The target is a Fido domain-containing protein from Alphaproteobacteria.

Target sequence: MKPPVWVPLAAVFVIHDRQIARHGGGAGLRDRALLESGCSRPLNLWAYGSPSLEELSAAYAFGIVKAHAFIDGNKRTAFVTAITFLRLNDLVFRPDPVGGVQMMEGLAAGTVSEADFATWLQEGTTPLAS

Starting nanobody, numbered sequentially along the chain: QVQLQESGGGLVQAGGSLRLSCAASGNTDIRGAMGWYRQAPGKEREFVAAITYDGTTRYADSVKGRFTISRDNAKNTVYLQMNSLKPEDTAVYYCASLLYDYWGQGTQVTVSS

In silico complex, binder last:
Amino acid sequence: MKPPVWVPLAAVFVIHDRQIARHGGGAGLRDRALLESGCSRPLNLWAYGSPSLEELSAAYAFGIVKAHAFIDGNKRTAFVTAITFLRLNDLVFRPDPVGGVQMMEGLAAGTVSEADFATWLQEGTTPLAS
Amino acid sequence: QVQLQESGGGLVQAGGSLRLSCAASGNTDIRGAMGWYRQAPGKEREFVAAITYDGTTRYADSVKGRFTISRDNAKNTVYLQMNSLKPEDTAVYYCASLLYDYWGQGTQVTVSS
């Protein structure tokens, strides 16, 4: 299996800026080290085993939302980062809007596990090329 | 701003060894996973090895058992020990920070028969 295409940390900051501009809230980063740790979770999982792309995408969402490193926009930043990772790896995810909000709230609150989130991503993911 | 610089490349006979180094400069340390990639002429860049900050390693199948990645976090340096080199290992070798997407300029490794 070829190595995944990763989301650079700089791209996560761009994603966050866009979420604040579009949806409001306080700009700013509370703790860079926590964000770095959260974004390292998918890299660590990849080094330890053979995770699917959807499992790695869920690791981005989980790592970022649990790090809670931004003042606002953590859930949206986490979700968009996860979807961006899938797209960089030739997968497209198309959630319904209500399901997406519910799953991210559950992931943030701990009522949806990282594994359940990965399964949800897999059920909604299709390859980009036919 | 982190700059990565590879060194240790060169010409070596098949069966020989080389040790590549990747040093981070500037006022930041390298945190997160680091990797070695290589690109032979006319081919796409391919993965060689990666190491997490805590020392977990991953290797491409083509180099397992011959190459060893390691890191010295106190020196902000990553190493690739390459043993039992083959002509097909000939390439420019790049060091990368996977978390930040920083890349070095590359170092040439040439393995003659």

Every structure and binding outcome here comes from computation, and none has been measured.

The binder's Leu98, in CDR3, packs against the target's Leu43. Is predicted binding enhanced by the L98N variant?

Prediction: No, greatly diminished. The candidate cannot be placed reliably on the target, so the starting design remains the current lead. Asparagine is smaller and polar, and probably a poor partner for a leucine side chain.

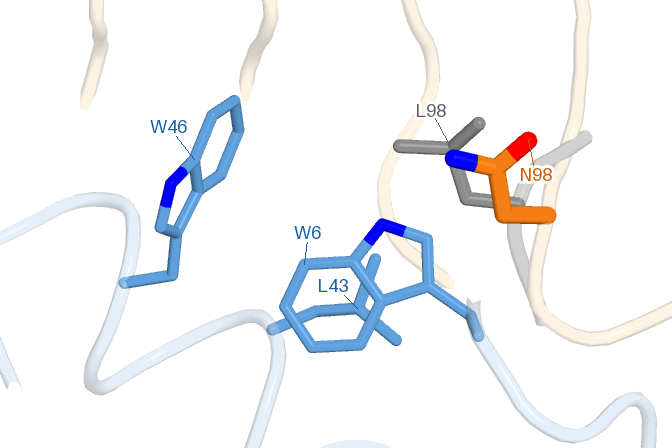
L98N beside target Trp6, Leu43 and Trp46, with the old side chain gray, the new one orange and target residues blue. These views use one predicted model apiece and draw its polar contacts as dashes; the description keeps to bonds found in a majority of the models.

In CDR3, Leu99 shares a backbone hydrogen bond with target Leu9 and rests on Glu36 and Cys39. Its neighbour Tyr100 touches target Leu9 and Glu36, hydrogen bonding to the latter. Does L99M+Y100K help or hurt?

Prediction: Hurts badly, and no dependable binding mode emerges. Lysine could in principle pair with Glu36, but losing both the leucine's branched shape and the aromatic ring may cost more. Neither substitution can be blamed separately.

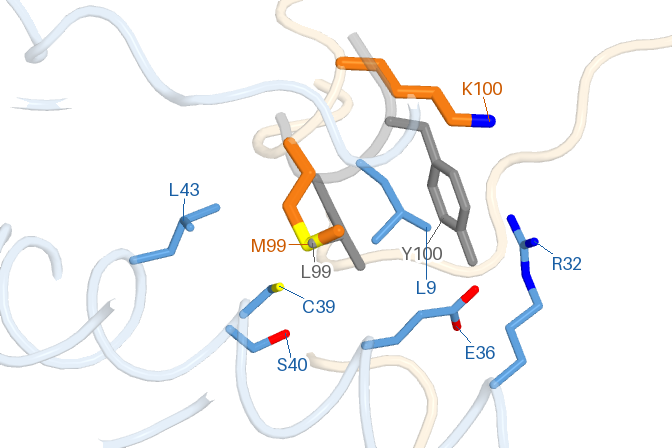
L99M+Y100K near target Leu9, Glu36, Cys39 and Leu43.

Asp54 in CDR2 hydrogen bonds to target Tyr48. In CDR3, Leu99 meets target Leu9, Glu36 and Cys39, and Asp101 lies against target Pro8. Is D54F+L99F+D101E favourable or unfavourable for binding?

Prediction: Strongly unfavourable, with the binder's position left uncertain. Phe54 cannot make the aspartate's hydrogen bond, and Phe99 may crowd the target helix, though any of the three changes could contribute.

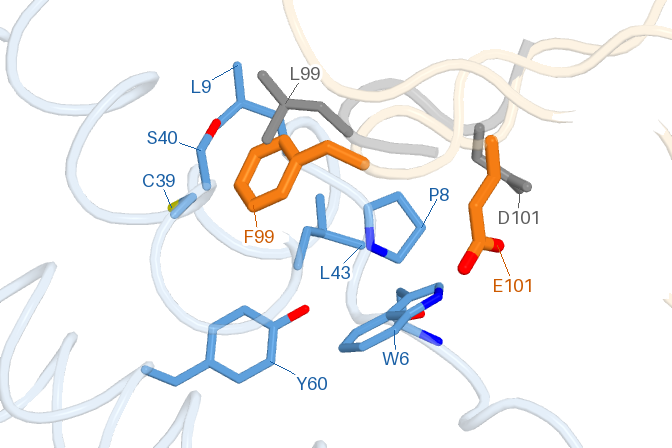
L99F and D101E, overlaid on the earlier design's pose, near target Pro8, Leu9, Cys39 and Leu43.

Thr52 in CDR2 touches target Asn44, while Leu99 and Tyr100 both engage target Leu9 and Glu36. Plainly put, does T52S+L99Q+Y100F help or harm binding?

Prediction: Harms, severely. The model settles on no convincing complex. Glutamine makes a hydrophobic position polar, phenylalanine lacks the hydroxyl for bonding to Glu36, and serine offers less packing surface. These losses may add up.

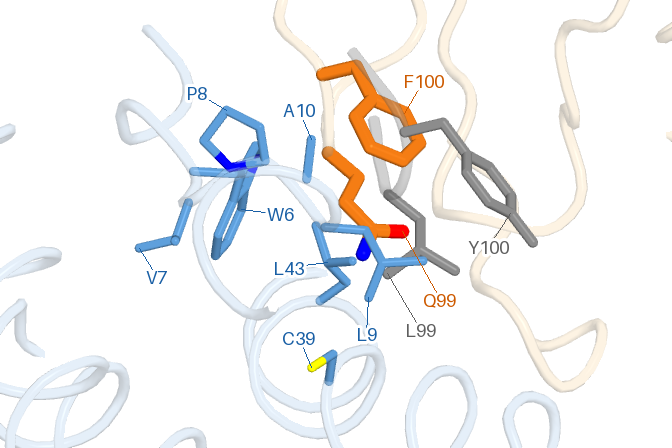
L99Q and Y100F near target Pro8, Leu9, Cys39 and Leu43.

Arg31 in CDR1 forms a salt bridge with target Glu36, Thr52 touches target Asn44, and Leu99 sits against target Glu36 and Cys39. Is R31T+T52N+L99I worth making?

Prediction: Probably not; binding is expected to fall sharply, and the docking becomes unreliable. Threonine cannot keep the salt bridge, and isoleucine branches closer to the backbone than leucine, which may spoil the fit. The individual effects are unresolved.

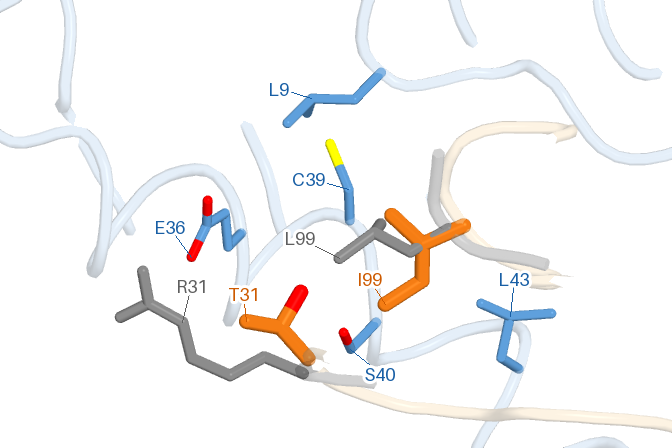
L99I and R31T, overlaid on the earlier design's pose, near target Leu9, Glu36, Cys39 and Leu43.

Arg58 in CDR2 hydrogen bonds to the backbone of target Trp46 and Gly49 and packs against Trp46 and Ala47. Tyr100 touches target Leu9 and bonds to Glu36. Is predicted binding enhanced by the R58K+Y100H variant?

Prediction: Yes, enhanced, and this candidate becomes the current lead. Lys58 keeps the arginine's contacts, as suits another long, positive hydrogen bond donor. His100 retains Leu9 but gives up Glu36, while Leu99 gains contact with target Leu43. That extra hydrophobic packing may explain the gain, which cannot be assigned to either substitution alone.

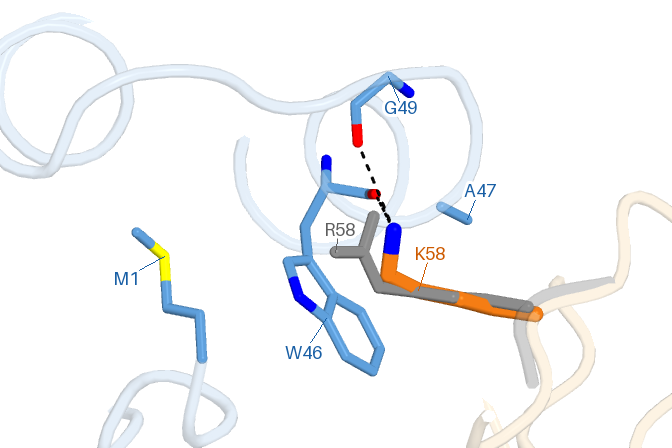
R58K beside target Trp46, Ala47 and Gly49.

In the current lead, Asp54 bonds to target Tyr48, Leu99 meets target Leu9, Glu36, Cys39 and Leu43, and His100 touches target Leu9. Does D54A+L99F+H100Y help or hurt?

Prediction: Hurts greatly, leaving no trustworthy arrangement of the two proteins. Tyrosine at 100 is tolerated in the starting design, so suspicion falls more on the lost Asp54 hydrogen bond or the bulk of Phe99.

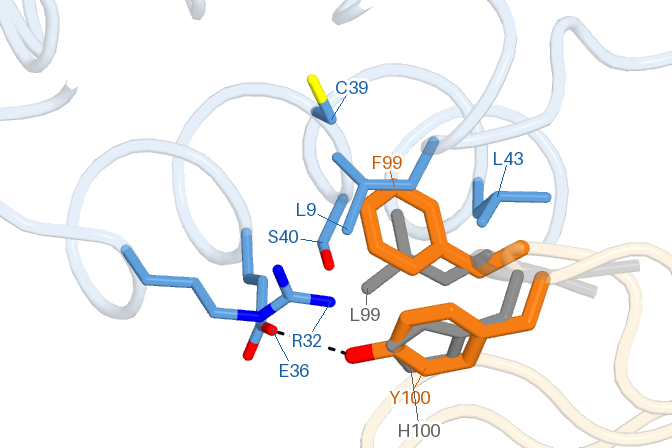
L99F and H100Y near target Leu9, Glu36, Cys39 and Leu43.

Lys58 reaches the backbone of target Trp46 and Gly49 and lies along Trp46 and Ala47. Is K58Y favourable or unfavourable for binding?

Prediction: Very unfavourable. This single substitution is enough to leave the complex poorly defined. Arginine and lysine can both bend to offer a charged tip to backbone carbonyls, which a rigid, neutral ring probably cannot do here.

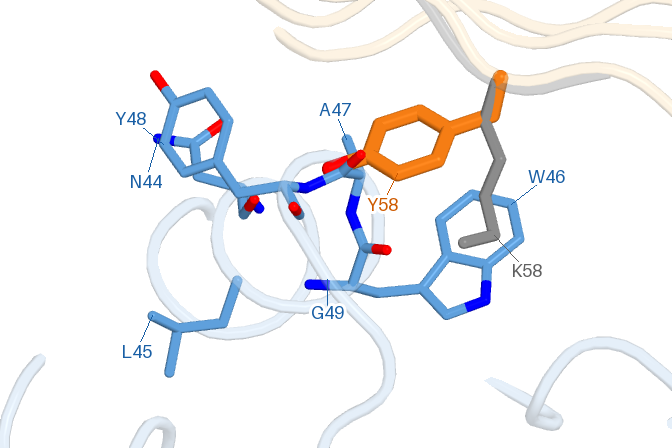
K58Y, overlaid on the earlier design's pose, near target Trp46, Ala47 and Gly49.

Leu98 still rests against target Leu43. Plainly put, does L98W help or harm binding?

Prediction: Harms, by a wide margin, and the binder finds no clear seat. Tryptophan is hydrophobic but probably too large. Taken with L98N, this suggests that the site needs both nonpolar character and moderate size.

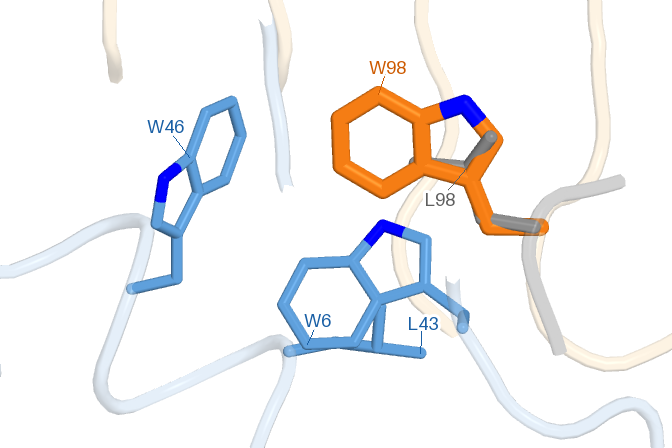
L98W beside target Trp6, Leu43 and Trp46.

In the current lead, Arg31 has no consistent contact with the target, and His100 touches target Leu9. Is R31L+H100I worth making?

Prediction: Probably not; a large loss is expected, with no credible placement. The contacts explain little of this. Position 100 may prefer a flat ring to a branched chain, or Arg31 may offer useful positive charge near target Glu36 even without a fixed salt bridge.

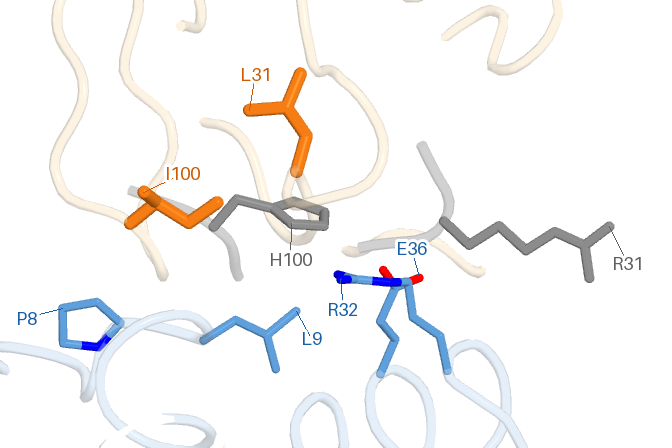
R31L+H100I near target Pro8, Leu9, Arg32 and Glu36.

Ala33 in CDR1 touches target Leu43. Is predicted binding enhanced by the A33V variant?

Prediction: Yes, enhanced, and A33V joins R58K+Y100H in the current lead. Val33 keeps the Leu43 contact. Elsewhere, Leu98 gains target Trp6 and Thr56 loses target Ala47. Two extra methyl groups probably fill out the hydrophobic cluster around Leu43 without crowding it.

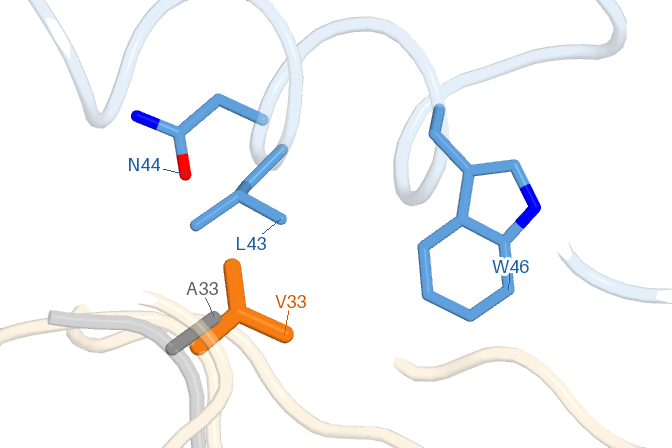
A33V beside target Leu43, Asn44 and Trp46.

Asp101 in CDR3 lies against target Pro8. Does D101E help or hurt?

Prediction: Hurts, so aspartate stays. Glu101 still touches Pro8, and Thr52 even picks up target Tyr48, so the contacts do not account for the decline. With the charge unchanged, the longer, more flexible side chain may simply fit less well.

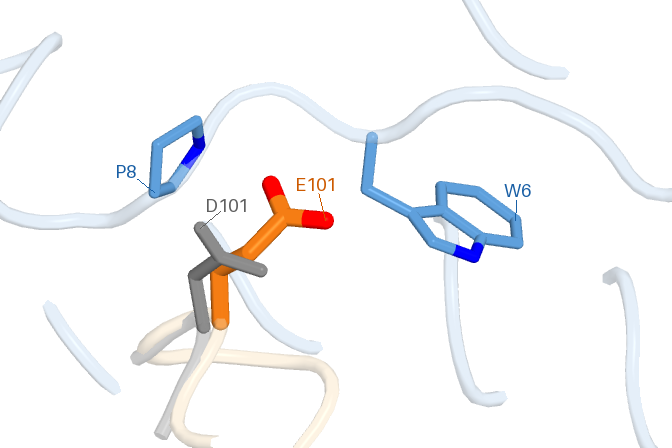
D101E beside target Trp6 and Pro8.

Thr56 in CDR2 now packs against target Tyr48. His100 only grazes target Pro8, Leu9, Arg32 and Glu36, and Asp101 touches Pro8. Is T56V+H100Y+D101N favourable or unfavourable for binding?

Prediction: Favourable, and all three substitutions enter the current lead. Val56 keeps Tyr48 and Asn101 keeps Pro8, while Tyr100 regains its packing against Leu9 and Glu36 and its hydrogen bond to Glu36. The binder's Asp29 also no longer sits close to the like-charged Glu36. The restored bond and reduced repulsion are plausible reasons, but no substitution is tested alone.

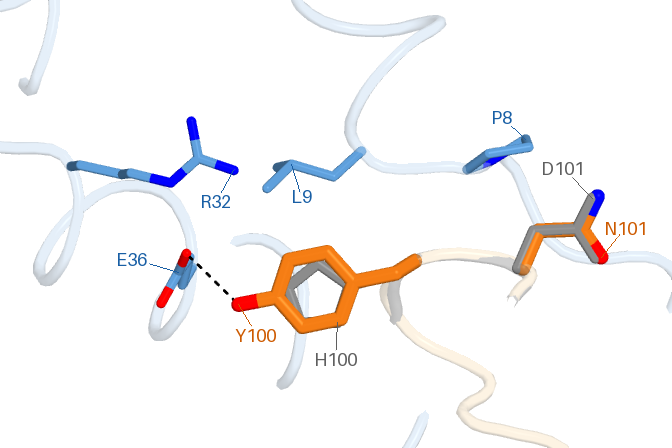
H100Y and D101N near target Pro8, Leu9, Arg32 and Glu36.

Val56 leans on the ring of target Tyr48. Plainly put, does V56A help or harm binding?

Prediction: Neither, really, and the current lead keeps valine. Ala56 still reaches Tyr48, while Val33 gains target Asn44 and Thr52 gains Tyr48. A methyl group seems sufficient here, perhaps because nearby contacts make up the difference.

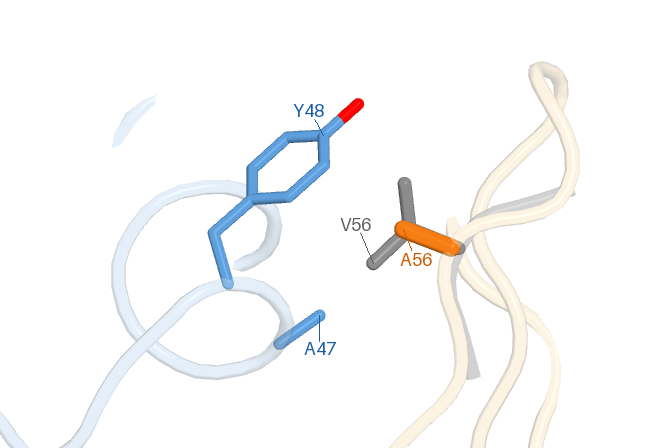
V56A beside target Ala47 and Tyr48.

Thr52 only brushes target Asn44, Ala47 and Tyr48, while Lys58 bonds to the backbone of target Trp46 and Gly49. Is T52I+K58Y worth making?

Prediction: Probably not; binding is expected to drop steeply, and the modelled complex is unreliable. K58Y alone does the same to an earlier lead, so losing the lysine is a sufficient likely cause, and little can be learned about Ile52.

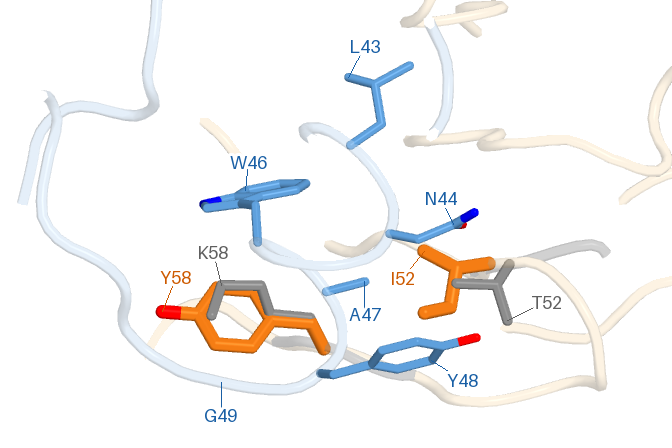
T52I+K58Y, overlaid on the earlier design's pose, near target Asn44, Trp46, Ala47, Tyr48 and Gly49.

The best design overall carries A33V+T56V+R58K+D101N, with position 100 back to its original tyrosine. It is predicted to bind far better than the starting nanobody, and its interface is modelled with confidence.

Final sequence: QVQLQESGGGLVQAGGSLRLSCAASGNTDIRGVMGWYRQAPGKEREFVAAITYDGVTKYADSVKGRFTISRDNAKNTVYLQMNSLKPEDTAVYYCASLLYNYWGQGTQVTVSS

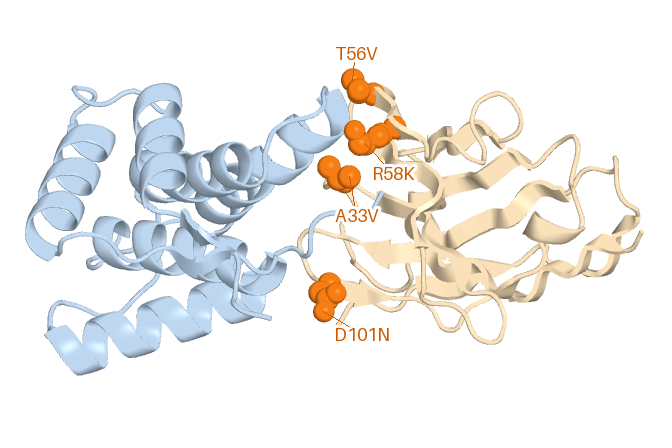
The final complex, with the target pale blue, the binder pale orange and side chains that differ from the start as orange spheres.

For this target, the predictions favour medium-sized hydrophobic side chains around its Leu43, supplied by the binder's Val33, Leu98 and Leu99. Leu98 also reaches target Trp6, and fares badly as either asparagine or tryptophan. Leu99 covers target Glu36 and Cys39 and pairs its backbone with Leu9. Every candidate replacing it loses heavily, although always alongside other changes.

The target's Trp46 is met by the binder's framework Phe47, which also touches target Pro3, and by Ala50 and Lys58. Position 58 favours a long, positive donor, lysine or arginine, for the backbone of Trp46 and Gly49. Position 56 needs only a small side chain against target Tyr48, with valine and alanine about equal. Position 100 suits a polar ring, with tyrosine able to both pack against Leu9 and bond to Glu36, and position 101 suits a short side chain such as asparagine against Pro8.

The predictions argue against polar or oversized residues at 98, tyrosine at 58 and glutamate at 101. More tentatively, they discourage replacing Leu99 or bringing negative charge close to the target's Glu36.